Engineer: The target is the catalytic subunit of molybdopterin synthase from Pseudomonadota, and the binder is a nanobody.

Target: MDKIIIQPQDFDLTTEVNLTKGDDSDIGAVVSFVGTVRDLDNESITKMTLEHYPQMTEKALVSIANQAHQRWQLGNITIIHRIGDLSVNDQIVLVITTSKHRKSAFESCEFIMDYLKTQAPFWKKEHTEDSSKWVESKTTDEDQSNSWD

Starting binder: QVQLVESGGGLVQPGGSLRLSCAASGFTFSNYIEGWFRQDPGKEREFVAALLVSLGITAYADSVKGRFTISRDNAKNTLYLQMNNPKPEDTAVYYCARLDLRERTGSPENMHYWGQGTQVTVSS

The two are predicted to dock like this:
Amino acid sequence: MDKIIIQPQDFDLTTEVNLTKGDDSDIGAVVSFVGTVRDLDNESITKMTLEHYPQMTEKALVSIANQAHQRWQLGNITIIHRIGDLSVNDQIVLVITTSKHRKSAFESCEFIMDYLKTQAPFWKKEHTEDSSKWVESKTTDEDQSNSWD
Amino acid sequence: QVQLVESGGGLVQPGGSLRLSCAASGFTFSNYIEGWFRQDPGKEREFVAALLVSLGITAYADSVKGRFTISRDNAKNTLYLQMNNPKPEDTAVYYCARLDLRERTGSPENMHYWGQGTQVTVSS
């Protein structure tokens, strides 16, 4: 069963990998992606604030997972995305895909991340000692999402 | 150059129906949230319904669930609000709005583009 959660709490990668694969002996591949808060080259980030669009963001993540199931033969999918205030090096997002063979697991994990970054309504505000600002979507993220069409 | 234009407002009796339209022009991207908001004079604008266009996902305020339906006609680039069983408390100026998911500046509660509004009056 897929697990798709938006939460302020951190997550443990090993625990979630084990739960996602479970005892399914038909699963031969597990791929995980962990996104973390990184420092900016030009300014030191002190905090990142993550917000979502209530009702829509969770439904969007479910829709993206369902699209992955339509495109590949997958086992369980886990998506955990954090919200609220995070510090540099904190985990932000976890995507776990499972499949019989490695190609589907790799491709579906990348697909989910590309679509999540563009279609799931999340907002990031980056804080430095002097200021804060909302982060705009990047053209490269849109180009990657569009490549799956 | 971008524009949102509401139409279809007017007087409606309780228990009747009314459909609002919002024609969009000048937009060149496909990844956005479109929605309806309403406002009485002297009050803050209130969320009514929204549509995440790329995925077809909808959200509704509790006060209108089961009575109002948001939808869109992609060929006409037009957003609709079907108002069934309206009540006197639904009387307001209704605005359509659009939020560009590439332009995630400001808080997520602030839509980027607004129409001029259309008055809906539910007789009591």

How does it sit?

Analyst: With each chain numbered sequentially, binder CDR2 lies against the target helix bearing Met56, Lys59 and Ala60. CDR3 covers target Pro121 and Trp123 and reaches toward Trp134 and Glu142, while CDR1 meets target Tyr53 and Thr118. All structures and binding effects here are computed, not measured, and may be mistaken. Each variant is compared with the template, the best design so far.

Engineer: True or false: isoleucine in place of Asn31 would cost the binder some predicted binding.

Analyst: False; predicted binding is retained. A hydrogen bond to the backbone of target Thr118 gives way to packing on Thr118 and Gln119, and binder Arg102 gains a salt bridge to target Glu142. The template stays.

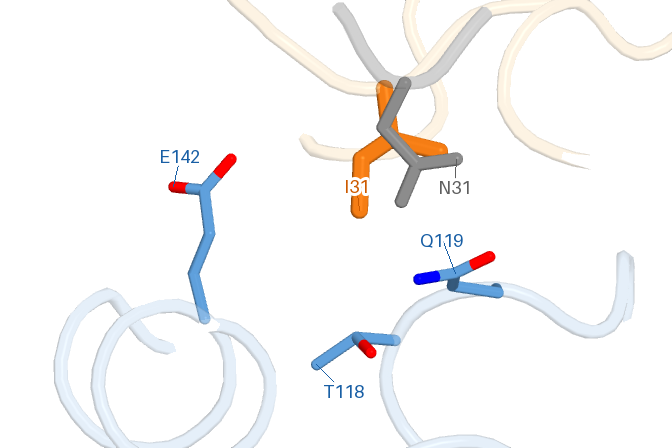
Isoleucine in place of Asn31 near target Thr118 and Gln119, with the old side chain gray, the new orange and target residues blue. Throughout, dashed lines are the polar contacts of just the one model drawn; the text follows the consensus of the predictions, so the two can differ.

Engineer: Does methionine in place of Leu51, in CDR2, strengthen or weaken the modelled complex?

Analyst: Neither, in the model. Both side chains only graze target Met56, so little seems at stake, though binder Leu55 loses contact with target Gln119.

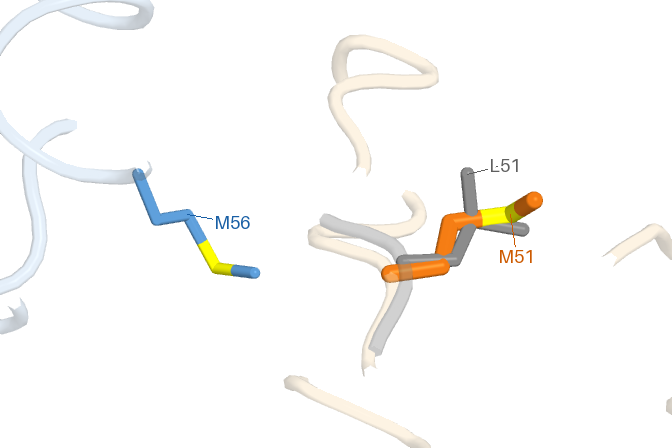
Methionine in place of Leu51, with target Met56.

Engineer: Do phenylalanines in place of Ala59 and Leu99, tryptophan in place of Gly106 and isoleucine in place of Pro108 together improve computed affinity?

Analyst: No, predicted affinity falls sharply, and no reliable binding arrangement emerges. The original residues touch target Gln55, Trp123, Trp134 and Glu51. Added bulk may crowd that surface, but no single mutation can be blamed.

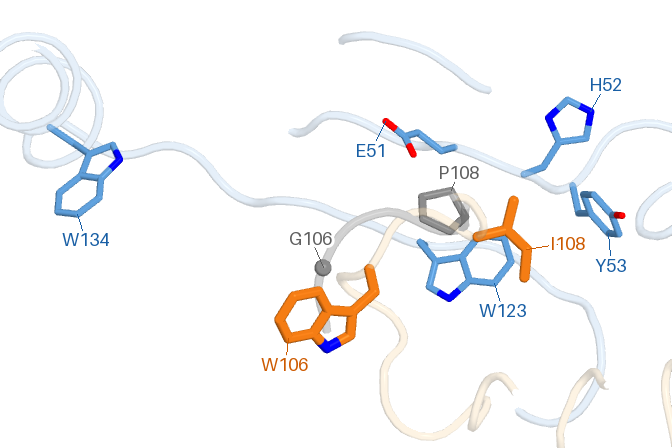
Isoleucine in place of Pro108 and tryptophan in place of Gly106, near target Glu51, Trp123 and Trp134.

Engineer: Is the binder predicted to be tighter or looser with phenylalanines in place of Asn31 and Pro108, proline in place of Ile33 and leucine in place of Ile57?

Analyst: Far looser, by prediction, with no trustworthy placement. These mutations span all three CDRs, altering residues that meet target Thr118, Met56 and Trp123, so the cause is unresolved.

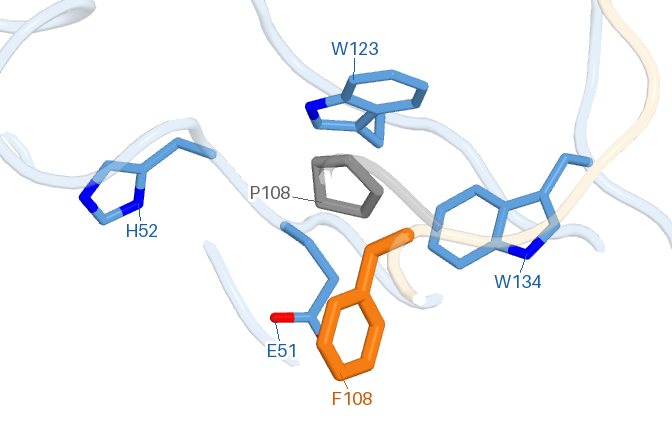
Phenylalanine in place of Pro108, near target Glu51, Trp123 and Trp134.

Engineer: Would lysine in place of Arg104 be expected to raise or lower binding?

Analyst: It would likely leave predicted binding unchanged. Lysine loses the hydrogen bond to target Thr118's backbone but keeps the one to Phe122's, and still rests on Trp123. Binder Arg102 also pairs with target Glu142.

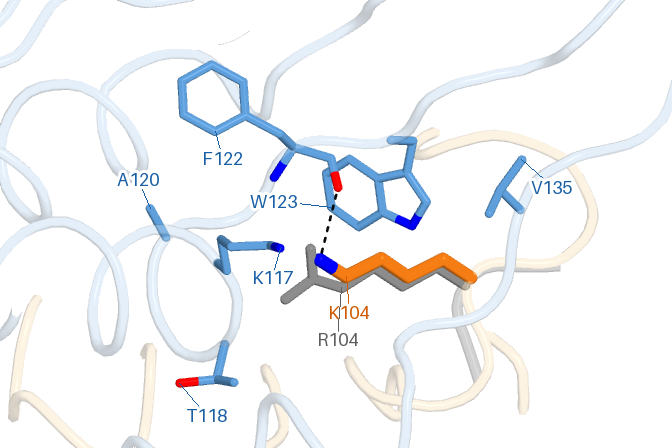
Lysine in place of Arg104, near target Thr118, Phe122 and Trp123.

Engineer: True or false: phenylalanine in place of Leu52, with arginine in place of Ser107, would cost binding in the model.

Analyst: True; the predicted loss is large, and the binder's position becomes uncertain. Leu52 sits against target Met56, and Ser107 brushes target Trp134. Either larger replacement might lack room.

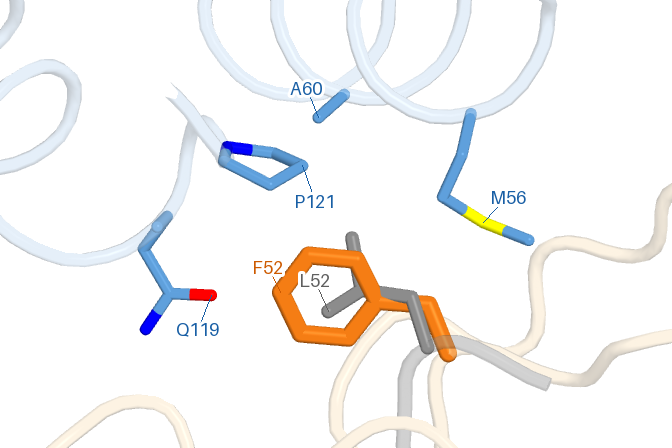
Phenylalanine in place of Leu52, near target Met56 and Pro121.

Engineer: Are proline in place of Arg102 and lysine in place of Arg104 expected to strengthen or weaken the complex?

Analyst: They weaken the modelled complex. Proline has no backbone NH, and position 102's backbone bond to target Ser137 disappears. Lys104 leaves target Phe122 and Trp123, and binder Gly106 loses its bond to target Trp134. Since lysine alone is tolerated, I suspect the proline or the combination.

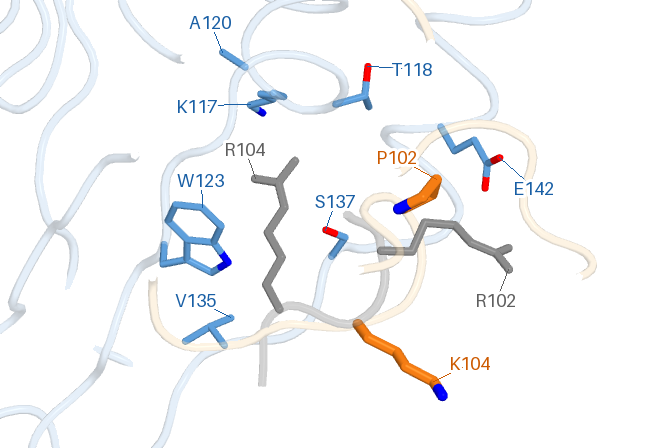
Proline in place of Arg102 and lysine in place of Arg104, near target Trp123, Ser137 and Glu142.

Engineer: Is tryptophan in place of Thr105 a predicted gain-of-affinity mutation?

Analyst: No, computed affinity is about unchanged. Packing moves from target Glu136 to Trp134, but binder Gly106 loses its hydrogen bond, and binder Pro108 trades target Glu51 and Trp123 for Tyr53. Gains and losses may cancel.

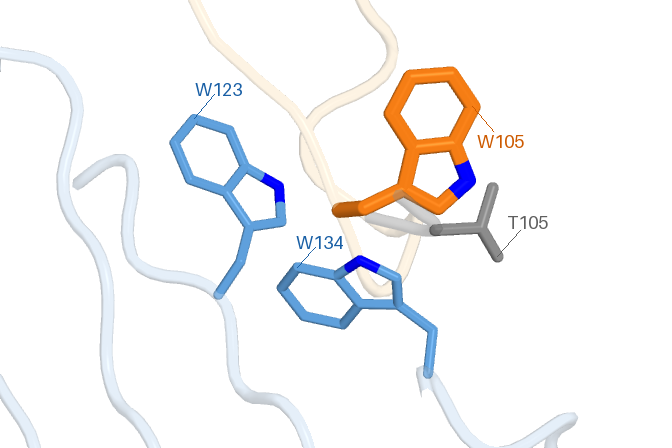
Tryptophan in place of Thr105 near target Trp123 and Trp134, with the old binder overlaid on the new pose.

Engineer: Is the variant with glutamine in place of Arg102 modelled as tighter or looser?

Analyst: Neither; predicted affinity is similar. Glutamine keeps the backbone bond to target Ser137 and the packing on Glu142, so the positive charge looks dispensable.

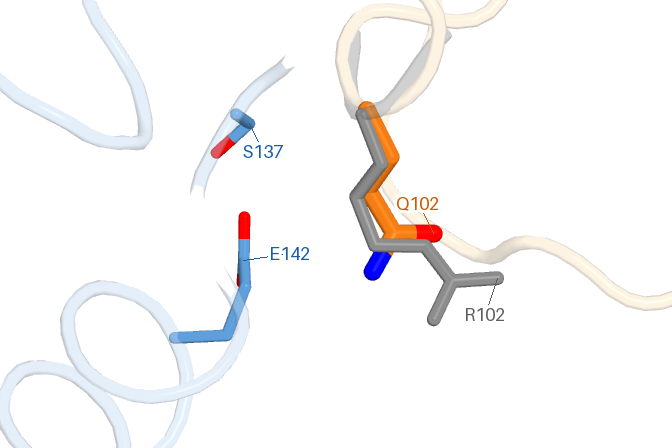
Glutamine in place of Arg102, with target Ser137 and Glu142.

Engineer: Would glycine in place of Arg104 be expected to raise or lower binding?

Analyst: Most likely neither, by prediction. The bonds to target Thr118 and Phe122 vanish, along with packing on Trp123, while binder Pro108 picks up target Tyr53. The contacts don't explain why this costs so little.

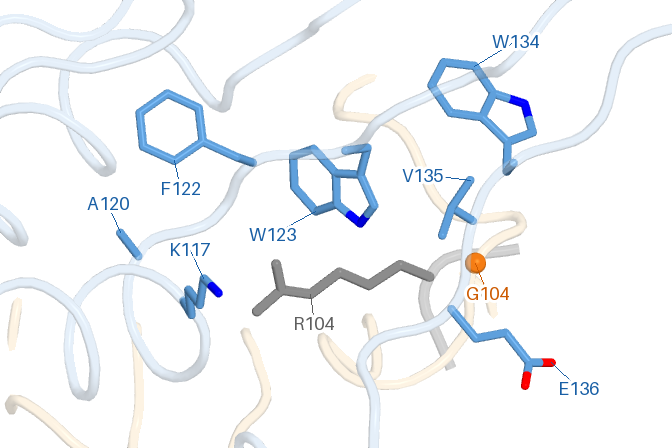
Glycine in place of Arg104, near target Phe122, Trp123 and Trp134.

Engineer: True or false: valine in place of Ile57 is expected to cost binding.

Analyst: False; predicted binding improves, and this becomes the template. Valine keeps target Lys59 and Ala60 but drops Met56. The shorter branched side chain may fit the helix more comfortably, though no new contact accounts for the gain.

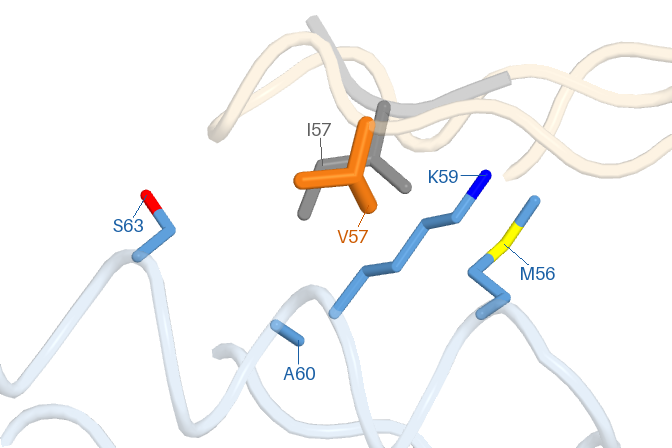
Valine in place of Ile57, near target Met56, Lys59 and Ala60.

Engineer: Do isoleucine in place of Val57 and serine in place of Arg104 strengthen or weaken the predicted complex?

Analyst: They weaken it in the model. Isoleucine regains target Met56, while serine leaves target Thr118, Phe122 and Trp123 to bond with Trp134's backbone. Undoing the valine could explain the drop, so serine's share is unclear.

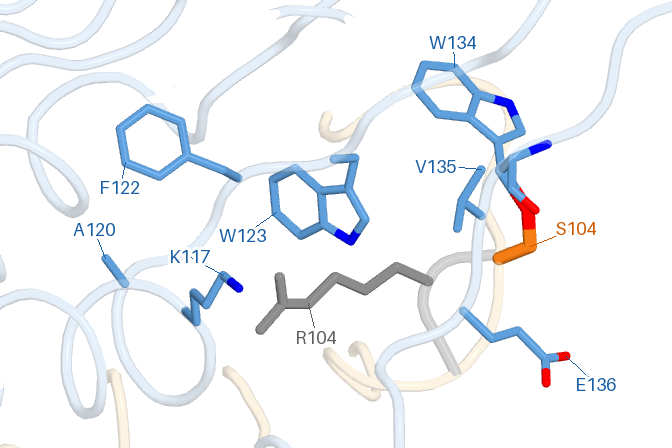
Serine in place of Arg104, near target Phe122, Trp123 and Trp134.

Engineer: Do leucine in place of Ala59 and glycine in place of Ser107 bring a gain in computed affinity?

Analyst: Yes, predicted affinity improves, and both enter the template. Leucine offers more nonpolar surface to the same target residues, Gln55 and Met56. Glycine, like serine, only skims target Trp123 and Trp134, but may let CDR3 settle. Binder Ser54 gains target Gln119, while binder Tyr60 loses its backbone bond to target Gln55. The credit cannot be divided.

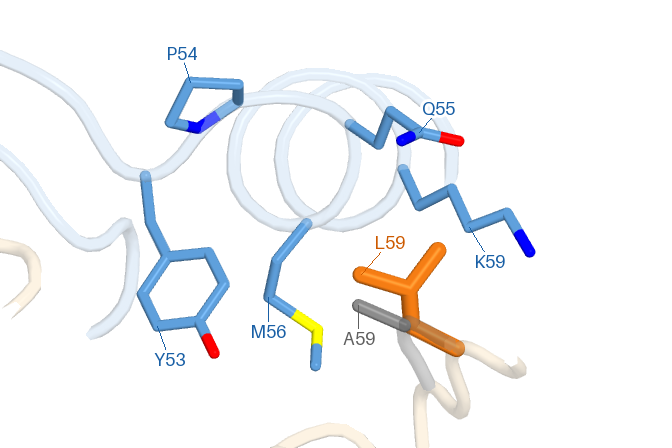
Leucine in place of Ala59, near target Gln55 and Met56.

Engineer: Is the binder predicted to be tighter or looser with alanine in place of Leu59 and lysine in place of Leu99?

Analyst: Looser, as computed. Both positions keep their partners, but binder Val57 loses target Met56 and binder Leu101 loses target Pro121. Reduced nonpolar cover, or a charge beside target Trp123, could be responsible.

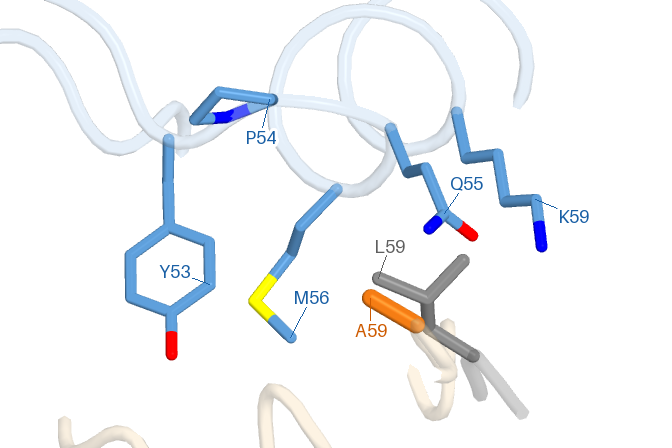
Alanine in place of Leu59, near target Gln55 and Met56.

Engineer: Would alanine in place of Leu55 be expected to raise or lower binding?

Analyst: It is predicted to lower it. This CDR2 leucine nestles against target Ala60, Ile64 and Gln119, whereas alanine scarcely reaches Ser63 and Gln119. The patch apparently needs a longer hydrophobic side chain.

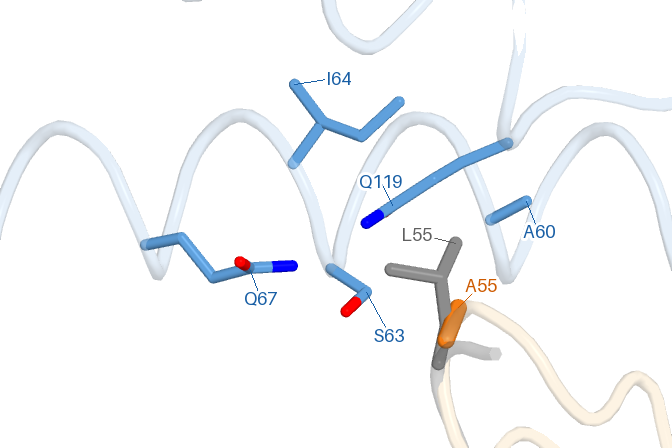
Alanine in place of Leu55, near target Ala60, Ile64 and Gln119.

Engineer: True or false: serine in place of Phe29, phenylalanine in place of Tyr32, threonine in place of Ser54 and asparagine in place of Glu103 would together cost predicted binding.

Analyst: False; predicted binding rises, and all four join the template. Positions 29 and 32 make no lasting target contact, and threonine keeps target Gln119. Asparagine removes a negative charge near target Glu136, possibly easing repulsion. Binder Arg104 gains bonds to the backbones of target Thr118 and Ala120, and binder Thr105 meets target Glu136. No mutation's effect is isolated.

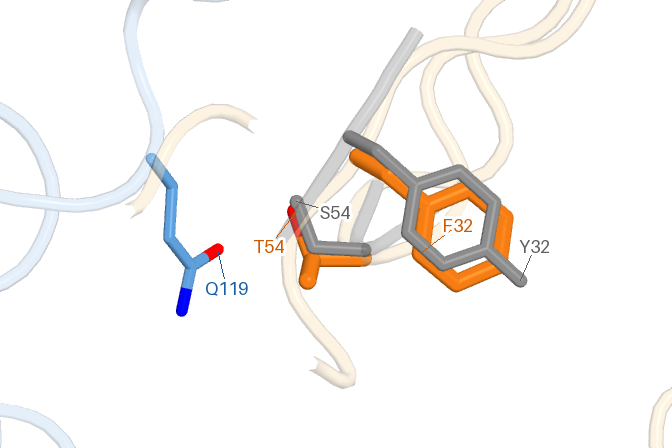
Threonine in place of Ser54 and phenylalanine in place of Tyr32, with target Gln119.

Engineer: On this template, does glutamine in place of Arg102 strengthen or weaken the modelled complex?

Analyst: Neither, by prediction. Arginine now only brushes target Ser137 and Glu142, and glutamine is similarly peripheral, so arginine stays.

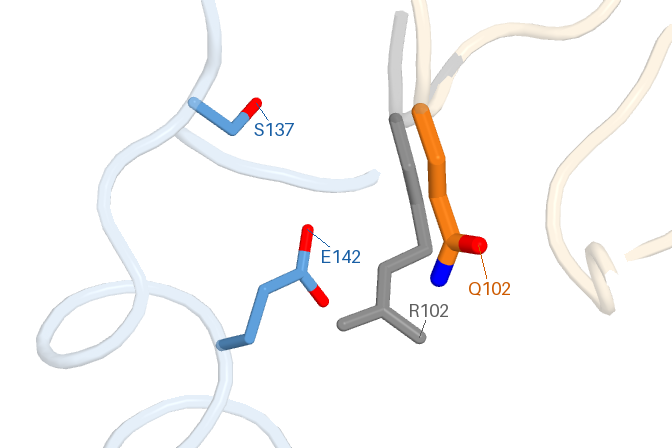
Glutamine in place of Arg102, beside target Ser137 and Glu142.

Engineer: Do tyrosine in place of Ile33 and arginine in place of Val57 improve computed affinity?

Analyst: No, they reduce predicted affinity. Tyrosine trades target Tyr53 and Pro121 for Met56 and a bond to Gln119's backbone, while arginine leaves target Met56 and Lys59 for Gln67. The binder shifts, and its Asn31, Leu52 and Thr54 lose contacts, perhaps displaced by the added bulk.

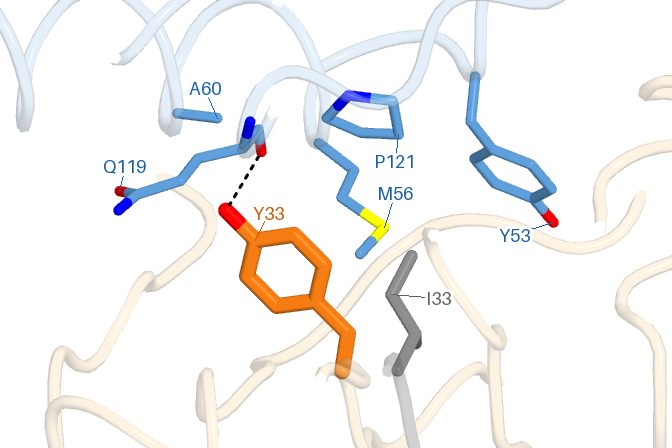
Tyrosine in place of Ile33, near target Tyr53, Met56, Gln119 and Pro121.

Engineer: Which design comes out best?

Analyst: The one carrying Ser29, Phe32, Thr54, Val57, Leu59, Asn103 and Gly107. Its predicted binding is far better than the starting design's, with a confidently modelled interface.

Final binder: QVQLVESGGGLVQPGGSLRLSCAASGFTSSNFIEGWFRQDPGKEREFVAALLVTLGVTLYADSVKGRFTISRDNAKNTLYLQMNNPKPEDTAVYYCARLDLRNRTGGPENMHYWGQGTQVTVSS

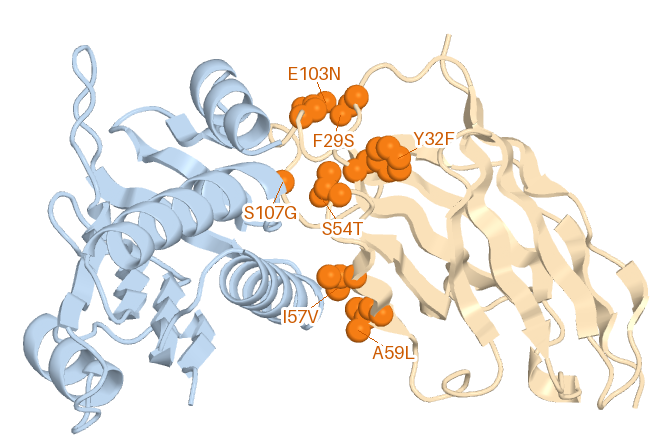
The final complex, with the target pale blue, the binder pale orange and side chains that differ from the start as orange spheres.

Engineer: What does this target want from a binder?

Analyst: The predictions favor fitted aliphatic side chains along the target helix from Gln55 to Ile64: binder Leu52, Leu55, Val57 and Leu59. Single mutations support leucine over alanine at 55 and valine over isoleucine at 57. Around target Tyr53, Pro121 and Trp123, the predictions favor keeping binder Ile33, Leu99, Leu101 and Pro108, with Gly107 bonding through its backbone, though that evidence comes from contacts and combined mutations. Binder positions 31, 51, 102, 104 and 105 each tolerate some change, despite Arg104's many hydrogen bonds. The predictions discourage several bulky replacements at once, and make proline at 102 and lysine at 99 suspect.